# A minibinder against a DUF2190 family protein

The binder covers an exposed strand edge on a DUF2190 family protein, along with neighboring loops and a short helix. Its own second strand pairs with that edge, while its second helix lies against the target's side chains.

Target sequence: MEVYIMADNSGFPECEIGDLISSLTDSTVLNLEAEADITKGWPVYLSSDLKVSPCTGNENAIGIALQSVSAGQPCPVCVRGAVKVEAAGAITRGAAVQASANGKVAQLSDQAVDEGGTSTYTIYYARKLGIALCSASADGDQILILVGK

Starting binder: ESLMERMERLIKEKLGMNPKVVVEEDDAIRIDISGYSAESKRRFVEILRRAQADPQRFVELLREEQ

A model of the two together, with the target as the first chain:
Amino acid sequence: MEVYIMADNSGFPECEIGDLISSLTDSTVLNLEAEADITKGWPVYLSSDLKVSPCTGNENAIGIALQSVSAGQPCPVCVRGAVKVEAAGAITRGAAVQASANGKVAQLSDQAVDEGGTSTYTIYYARKLGIALCSASADGDQILILVGK
Amino acid sequence: ESLMERMERLIKEKLGMNPKVVVEEDDAIRIDISGYSAESKRRFVEILRRAQADPQRFVELLREEQ
């Protein structure tokens, strides 16, 4: 029986998911009011003017929550910088990433692969949260992404 | 010239393909390259993947293509 142990490929094993790894000089953090409870390390999107909610799928995330907060409280959101995240599956180093369910990040589902054999390619540019700075092999792996739209 | 028009022009000039570039709901861009040679499609896909879902980067990479 083969058992997969989730990997931490971020290079920062002592950091937790949602930690900002880049320096403050190289990062942009916005404090935006949460409209729902947000967990540290989750992608967030603008659910109304100047307010954020946690992504539950592939919403147009603007950044990663750096702290867990309750609805109605300001949430520090990294909109540019390197953040440790949990992968929702395999991600190729250097690939664009998007929000995924359960607070995870997935490789952007652009249609660089032929859509049903039609040679039609779709660029979901609004879903791009950033790029992967390292690879993930499977769901649950921890990686570093460079957030930036 | 809009970004989409520039994209169409560069795809034609650099890759010899004349596909329509369509902006769809949810801020997506769809490009149908059916009917072109396998080599032209391979070059297109390579540039598209390097663009990392950034339309302006895609245009920049197209401009650099021989």

Each trial modifies the reference, meaning the best design so far. All structures and outcomes here come from computation, and none has been checked by experiment. Residues numbered up to 66 below are the binder's; higher numbers are the target's.

## Trial 1: I to E at positions 29 and 33

What do two added charges on the pairing strand do?

Prediction: Affinity is expected to fall. I29 rests against target Y125, and I33 against S119 and Y121. The variant cannot be placed reliably, but glutamate plausibly suits these aromatic neighbors less than isoleucine does.

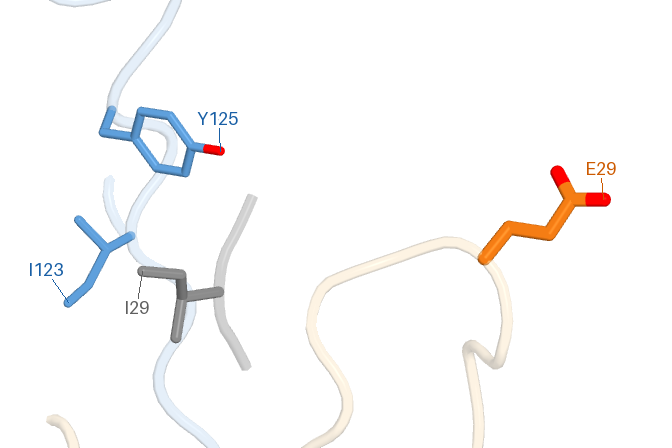
I to E at position 29, overlaid on the reference pose, with the old side chain gray, the new orange, and target I123 and Y125 blue. Each close-up shows one of several predicted models, with close polar atoms joined by dashes; the discussion ignores those that don't recur across predictions.

## Trial 2: A to M at position 28, V to N at position 45

How does a longer strand residue combine with a polar helix residue?

Prediction: The pair scores below the reference. A28 touches target Y124, and V45 touches Y121. With the new pose uncertain, crowding at the first site and lost nonpolar contact at the second are both possible.

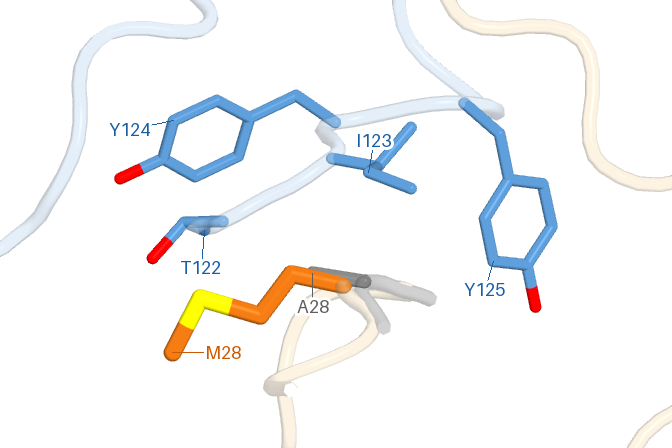
A to M at position 28, beside target T122 through Y125.

## Trial 3: D to L at position 26, I to V at position 31

What follows from removing a loop charge and shortening a strand residue?

Prediction: Modelled affinity is lower. D26 only grazes target A126, and I31 hydrogen-bonds to Y121 through its backbone, as valine also could. No dependable pose emerges, and these contacts leave the result unexplained.

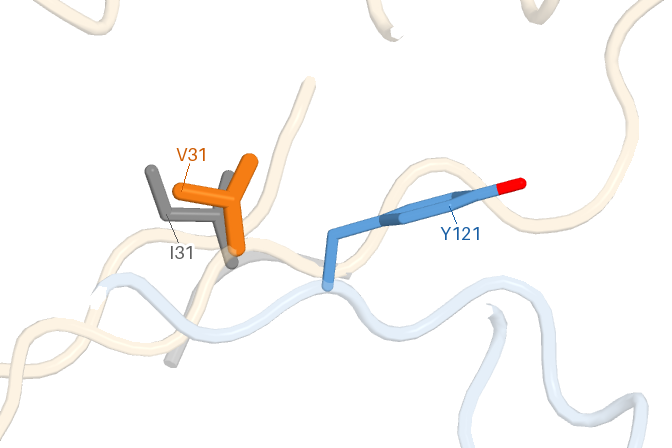
I to V at position 31, beside target Y121.

## Trial 4: A to V at position 28, A to F at position 53

What happens when two alanines grow?

Prediction: The substitutions are predicted to destabilize the complex. A28 and A53 already reach target Y124 and L108, respectively. Either site may lack spare room, though the variant's placement is uncertain.

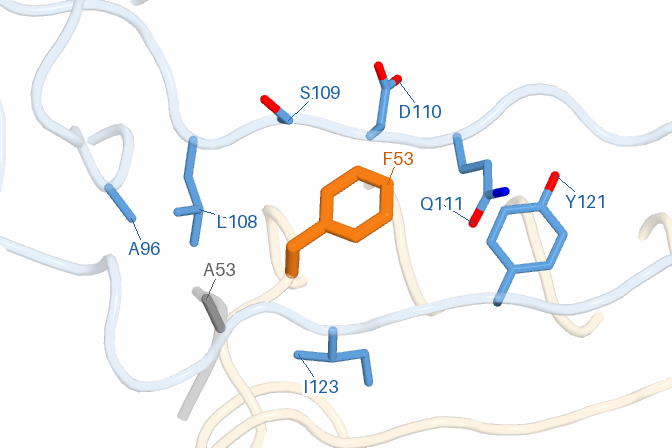
A to F at position 53, with target residues including L108, Y121 and I123.

## Trial 5: D to V at position 54, P to A at position 55

How does the entrance to the third helix respond?

Prediction: This variant scores below the reference. D54 brushes target K128, while P55 sits against Y125. The new contacts are unresolved; losing the proline ring could cost packing or rigidity, and aspartate often helps start a helix.

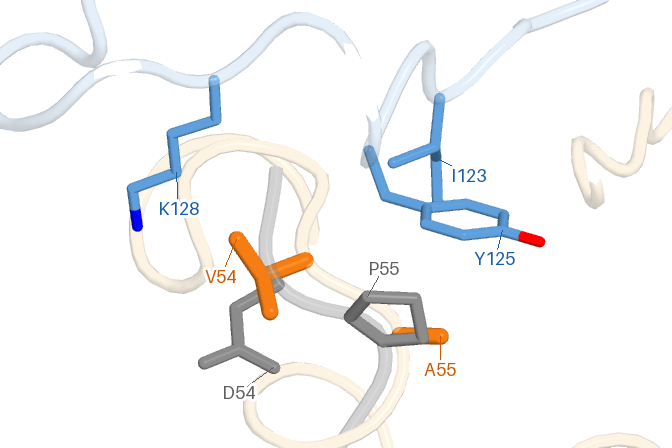
D to V at position 54 and P to A at position 55, overlaid on the reference pose near target I123, Y125 and K128.

## Trial 6: A to V at position 28, Q to M at position 52

What does a more hydrophobic pair do?

Prediction: It is expected to reduce affinity. A28 meets target Y124, and Q52 lightly touches G94 and A96. No pose is trustworthy. Valine also appeared in trial 4, but each time its partner could be responsible.

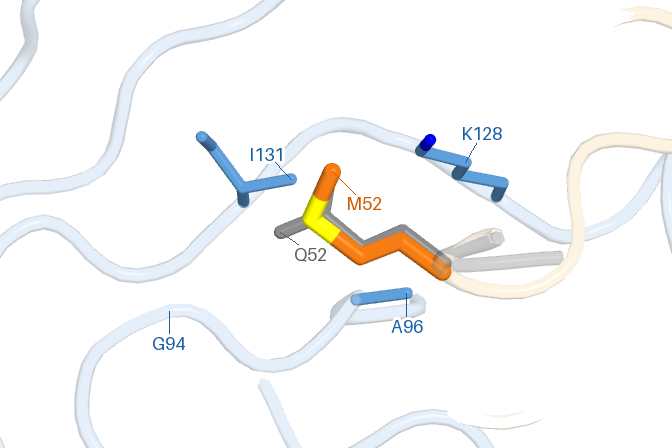
Q to M at position 52, overlaid on the reference pose near target G94, A96, K128 and I131.

## Trial 7: A to L at position 28, I to E at position 33

How does the pairing strand take added bulk and charge?

Prediction: Computed affinity is lower. Leucine may crowd target Y124, and glutamate may give up isoleucine's nonpolar contact with Y121. Without a reliable pose, both remain conjecture.

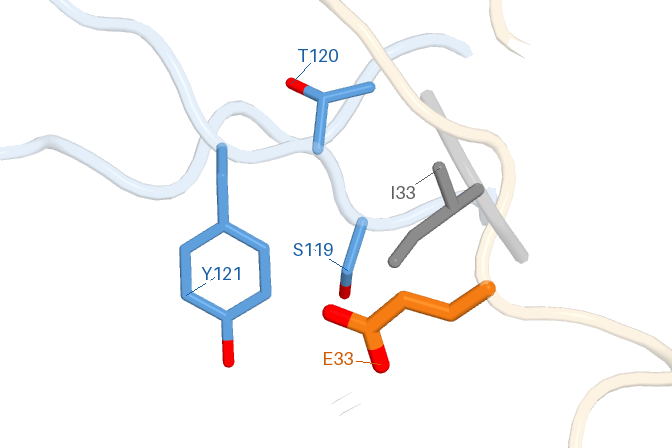
I to E at position 33, beside target S119, T120 and Y121.

## Trial 8: D to E at position 27, F to Y at position 44

Do two conservative substitutions matter?

Prediction: Together they are predicted to destabilize the complex. D27 lies against target A126, and F44 against Y121. The new arrangement is unclear, though a hydroxyl can be costly if buried without a partner.

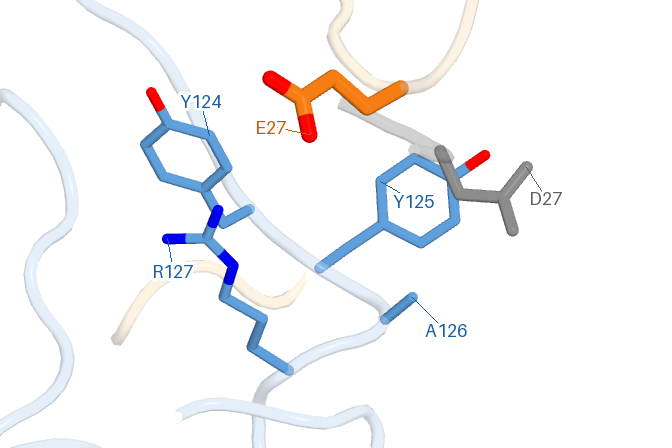
D to E at position 27, overlaid on the reference pose near target Y124 through R127.

## Trial 9: A to M at position 28, R to V at position 49

What comes of enlarging a strand residue while removing a helix charge?

Prediction: The design scores below the reference. A28 contacts target Y124, whereas R49 hardly reaches V113. The variant has no settled pose, but repeated losses cast suspicion on bulk at position 28.

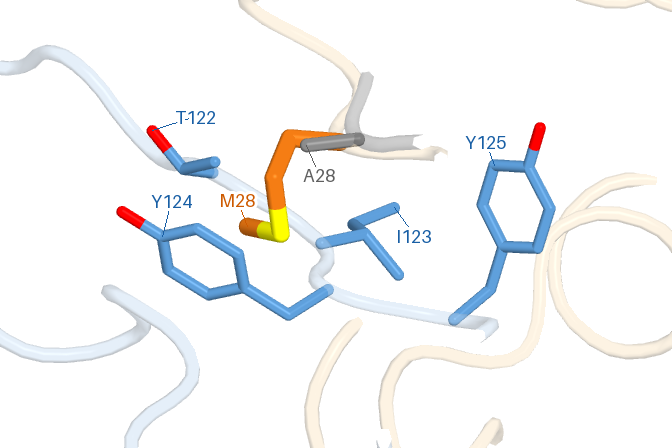
A to M at position 28, overlaid on the reference pose near target T122 through Y125.

## Trial 10: Q to N at position 52

What does shortening a loop amide by one carbon do?

Prediction: Modelled affinity is higher, and this design becomes the reference. Glutamine merely grazed target G94 and A96. Asparagine hydrogen-bonds to their backbones and nestles against A95 and A96, while its own backbone bonds to K128. The shorter side chain apparently puts the amide where these backbone groups can use it.

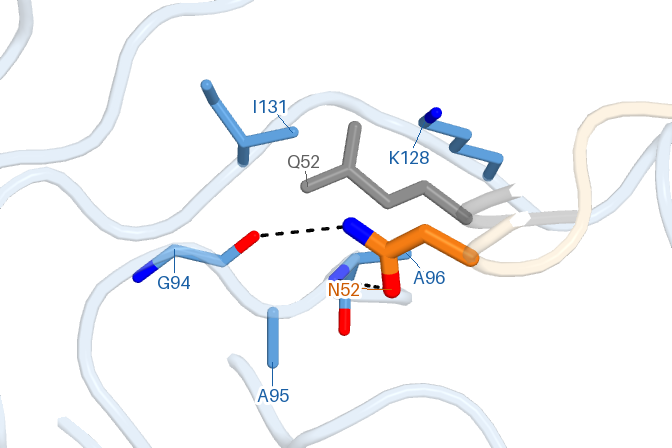
Q to N at position 52, with target G94, A95, A96, K128 and I131.

## Trial 11: A to N at position 28, R to K at position 30

How do an amide and a different positive residue fare on the strand?

Prediction: They are expected to reduce affinity. A28 leans on target Y124, and R30 on T120. The variant's contacts are uncertain; asparagine again enlarges position 28, while lysine lacks arginine's flat end group.

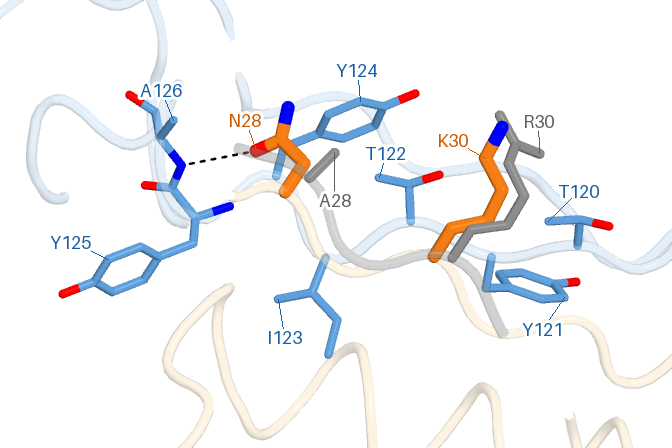
A to N at position 28 and R to K at position 30, along target T120 through A126.

## Trial 12: F to N at position 44, V to S at position 45

What if adjacent helix residues become smaller and polar?

Prediction: Computed affinity is far lower. F44 and V45 both press against target Y121. No reliable pose is found, but replacing them probably strips the nonpolar cover from that ring and may loosen the binder's fold.

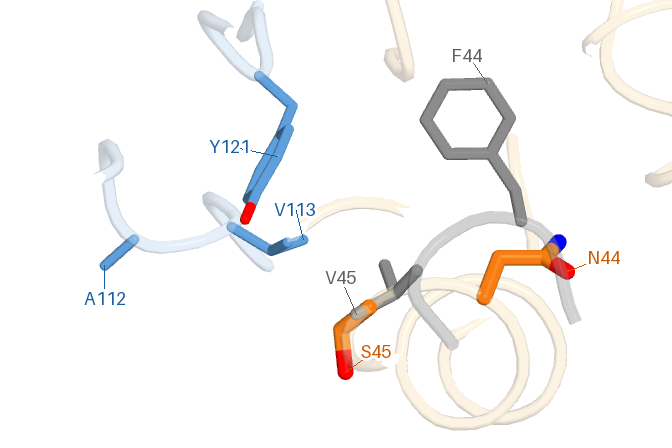
F to N at position 44 and V to S at position 45, near target A112, V113 and Y121.

## Trial 13: K to R at position 41

Are the two positive residues interchangeable here?

Prediction: Arginine scores below the reference. K41 hydrogen-bonds to target S119. Arginine's placement is unresolved, but because charge is preserved, the loss suggests that lysine's size or bonding geometry matters.

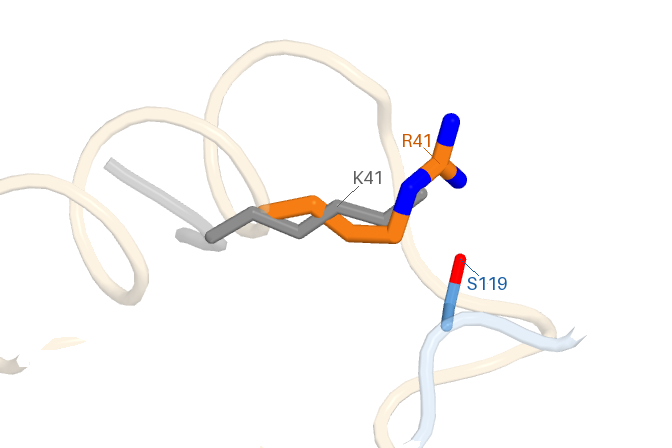
K to R at position 41, beside target S119.

## Trial 14: A to G at position 28, I to V at position 33

What does trimming two strand residues do?

Prediction: The pair is predicted to stabilize the complex, and both carry forward. G28 only skims target Y124, where alanine packed. V33 keeps the backbone bond to S119 and contact with Y121. Nearby, D27 shifts its packing from A126 to Y124 and gains a backbone bond with A126, while E24 hydrogen-bonds to Y125. Glycine may let the strand settle differently, though neither substitution is tested alone.

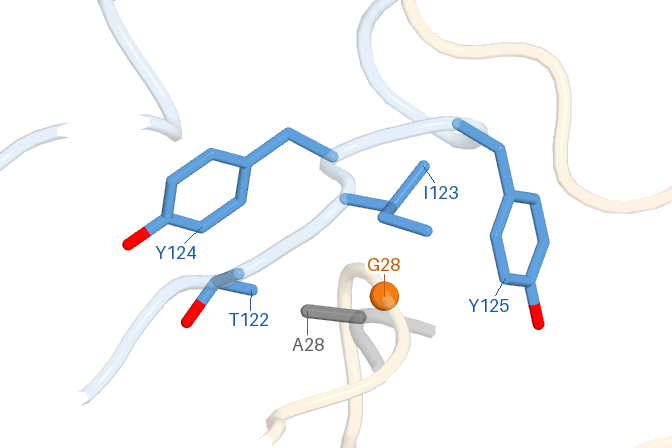
A to G at position 28, beside target T122 through Y125.

## Trial 15: S to N at position 2, D to Q at position 32

What follows from introducing two amides?

Prediction: Modelled affinity is higher, so both join the reference. Position 2 makes no lasting target contact. Where D32 scarcely touched the target, Q32 lies against T118 and hydrogen-bonds to T120, plausibly through its longer reach. Y36 also engages G117 and S119, although V33 loses contact with Y121, and L48 and R49 with A112.

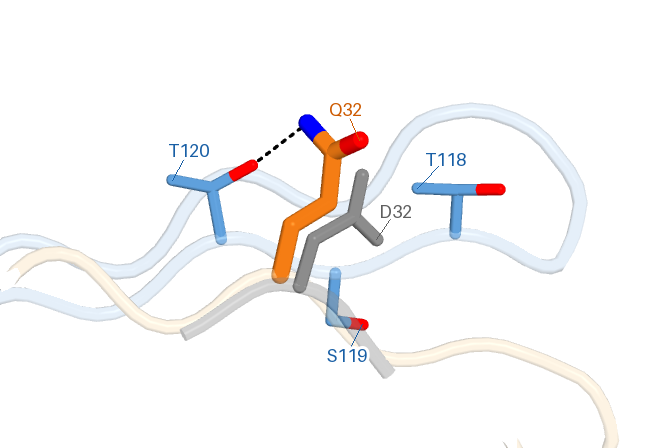
D to Q at position 32, beside target T118, S119 and T120.

## Trial 16: E to G at position 25, E to S at position 46

Does removing two negative charges matter?

Prediction: The variant scores above the reference and replaces it. E25 barely reached target Y125; G25 and either residue at 46 make no persistent contact. The effect therefore seems indirect: E24 now packs against T122 and Y124, and I29 meets I123 as P55 and F58 leave it.

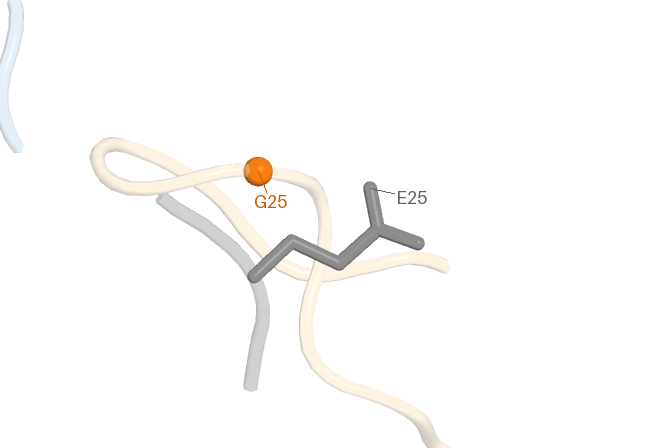
E to G at position 25, with no target residue close enough to draw.

## Trial 17: Q to L at position 32, Y to R at position 36

How does a nonpolar strand residue combine with a charged loop residue?

Prediction: They are expected to reduce affinity sharply. L32 still touches target T118 but loses the hydrogen bond to T120. R36 retains neither tyrosine's packing against G117 and S119 nor its bond to S119. Either loss could loosen this end of the interface.

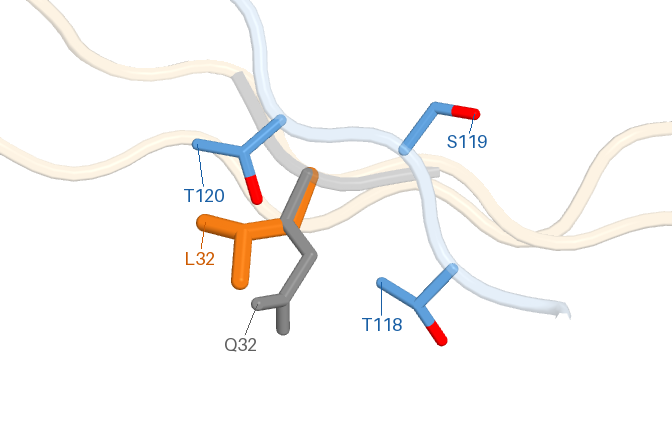
Q to L at position 32, beside target T118, S119 and T120.

## Trial 18: E to P at position 24, V to T at position 45

What do a strand proline and a helix threonine change?

Prediction: Computed affinity is lower. P24 gives up contact with target T122 and Y124, while T45 still meets Y121. R49 also loses its salt bridge to D110. Proline may distort the first strand, but threonine's polarity could contribute.

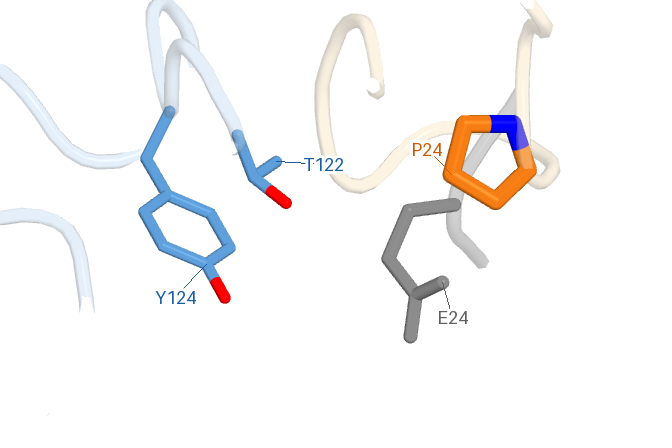
E to P at position 24, near target T122 and Y124.

## Trial 19: P to V at position 55

What happens when a branched side chain replaces the ring?

Prediction: Modelled affinity is about unchanged, and the reference stays. Valine rests on target Y125 as proline did, suggesting that either supplies enough nonpolar surface.

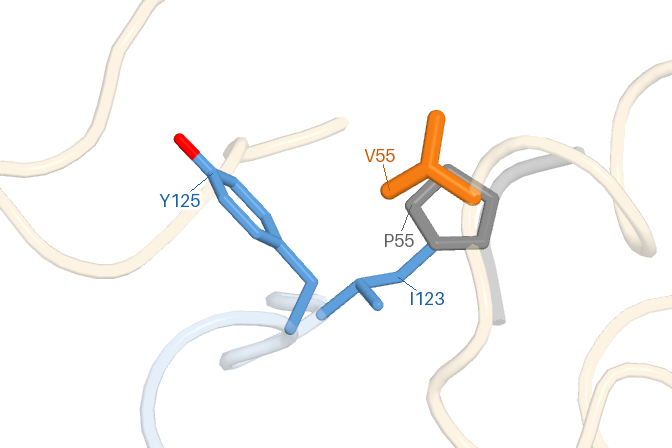
P to V at position 55, beside target I123 and Y125.

## What this target wants

The best design, from trial 16, scores far above the start and carries N2, G25, G28, Q32, V33, S46 and N52.

Final binder: ENLMERMERLIKEKLGMNPKVVVEGDDGIRIQVSGYSAESKRRFVSILRRANADPQRFVELLREEQ

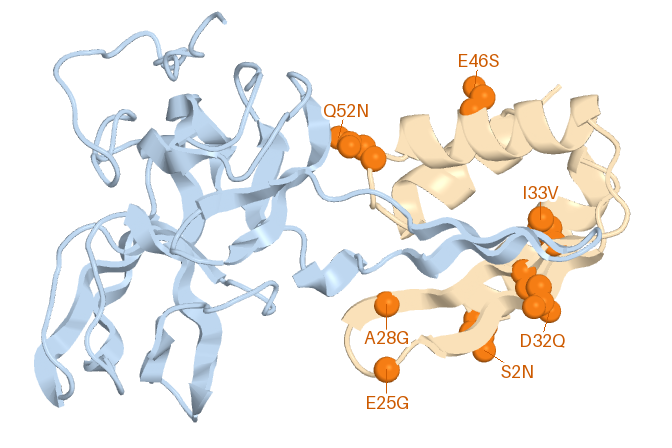
The final complex, with the target pale blue, the binder pale orange, and side chains that differ from the start as orange spheres.

The predictions favor a binder strand whose backbone pairs with the target at positions 27, 29, 31 and 33, the last three bearing nonpolar side chains. Hydrophobic F44, V45 and L48 cover target Y121, and proline or valine at 55 meets Y125.

Around this core, they favor well-fitted polar groups: N52 against the backbone of target G94 and A96, Q32 at T120, Y36 at S119, and K41 at S119 and D114. D27 and R49 form salt bridges with R127 and D110, respectively.

They disfavor arginine at 41 and, on the less direct evidence of paired substitutions, anything larger than alanine at 28, glutamate at 29 or 33, and polar replacements at 44 and 45.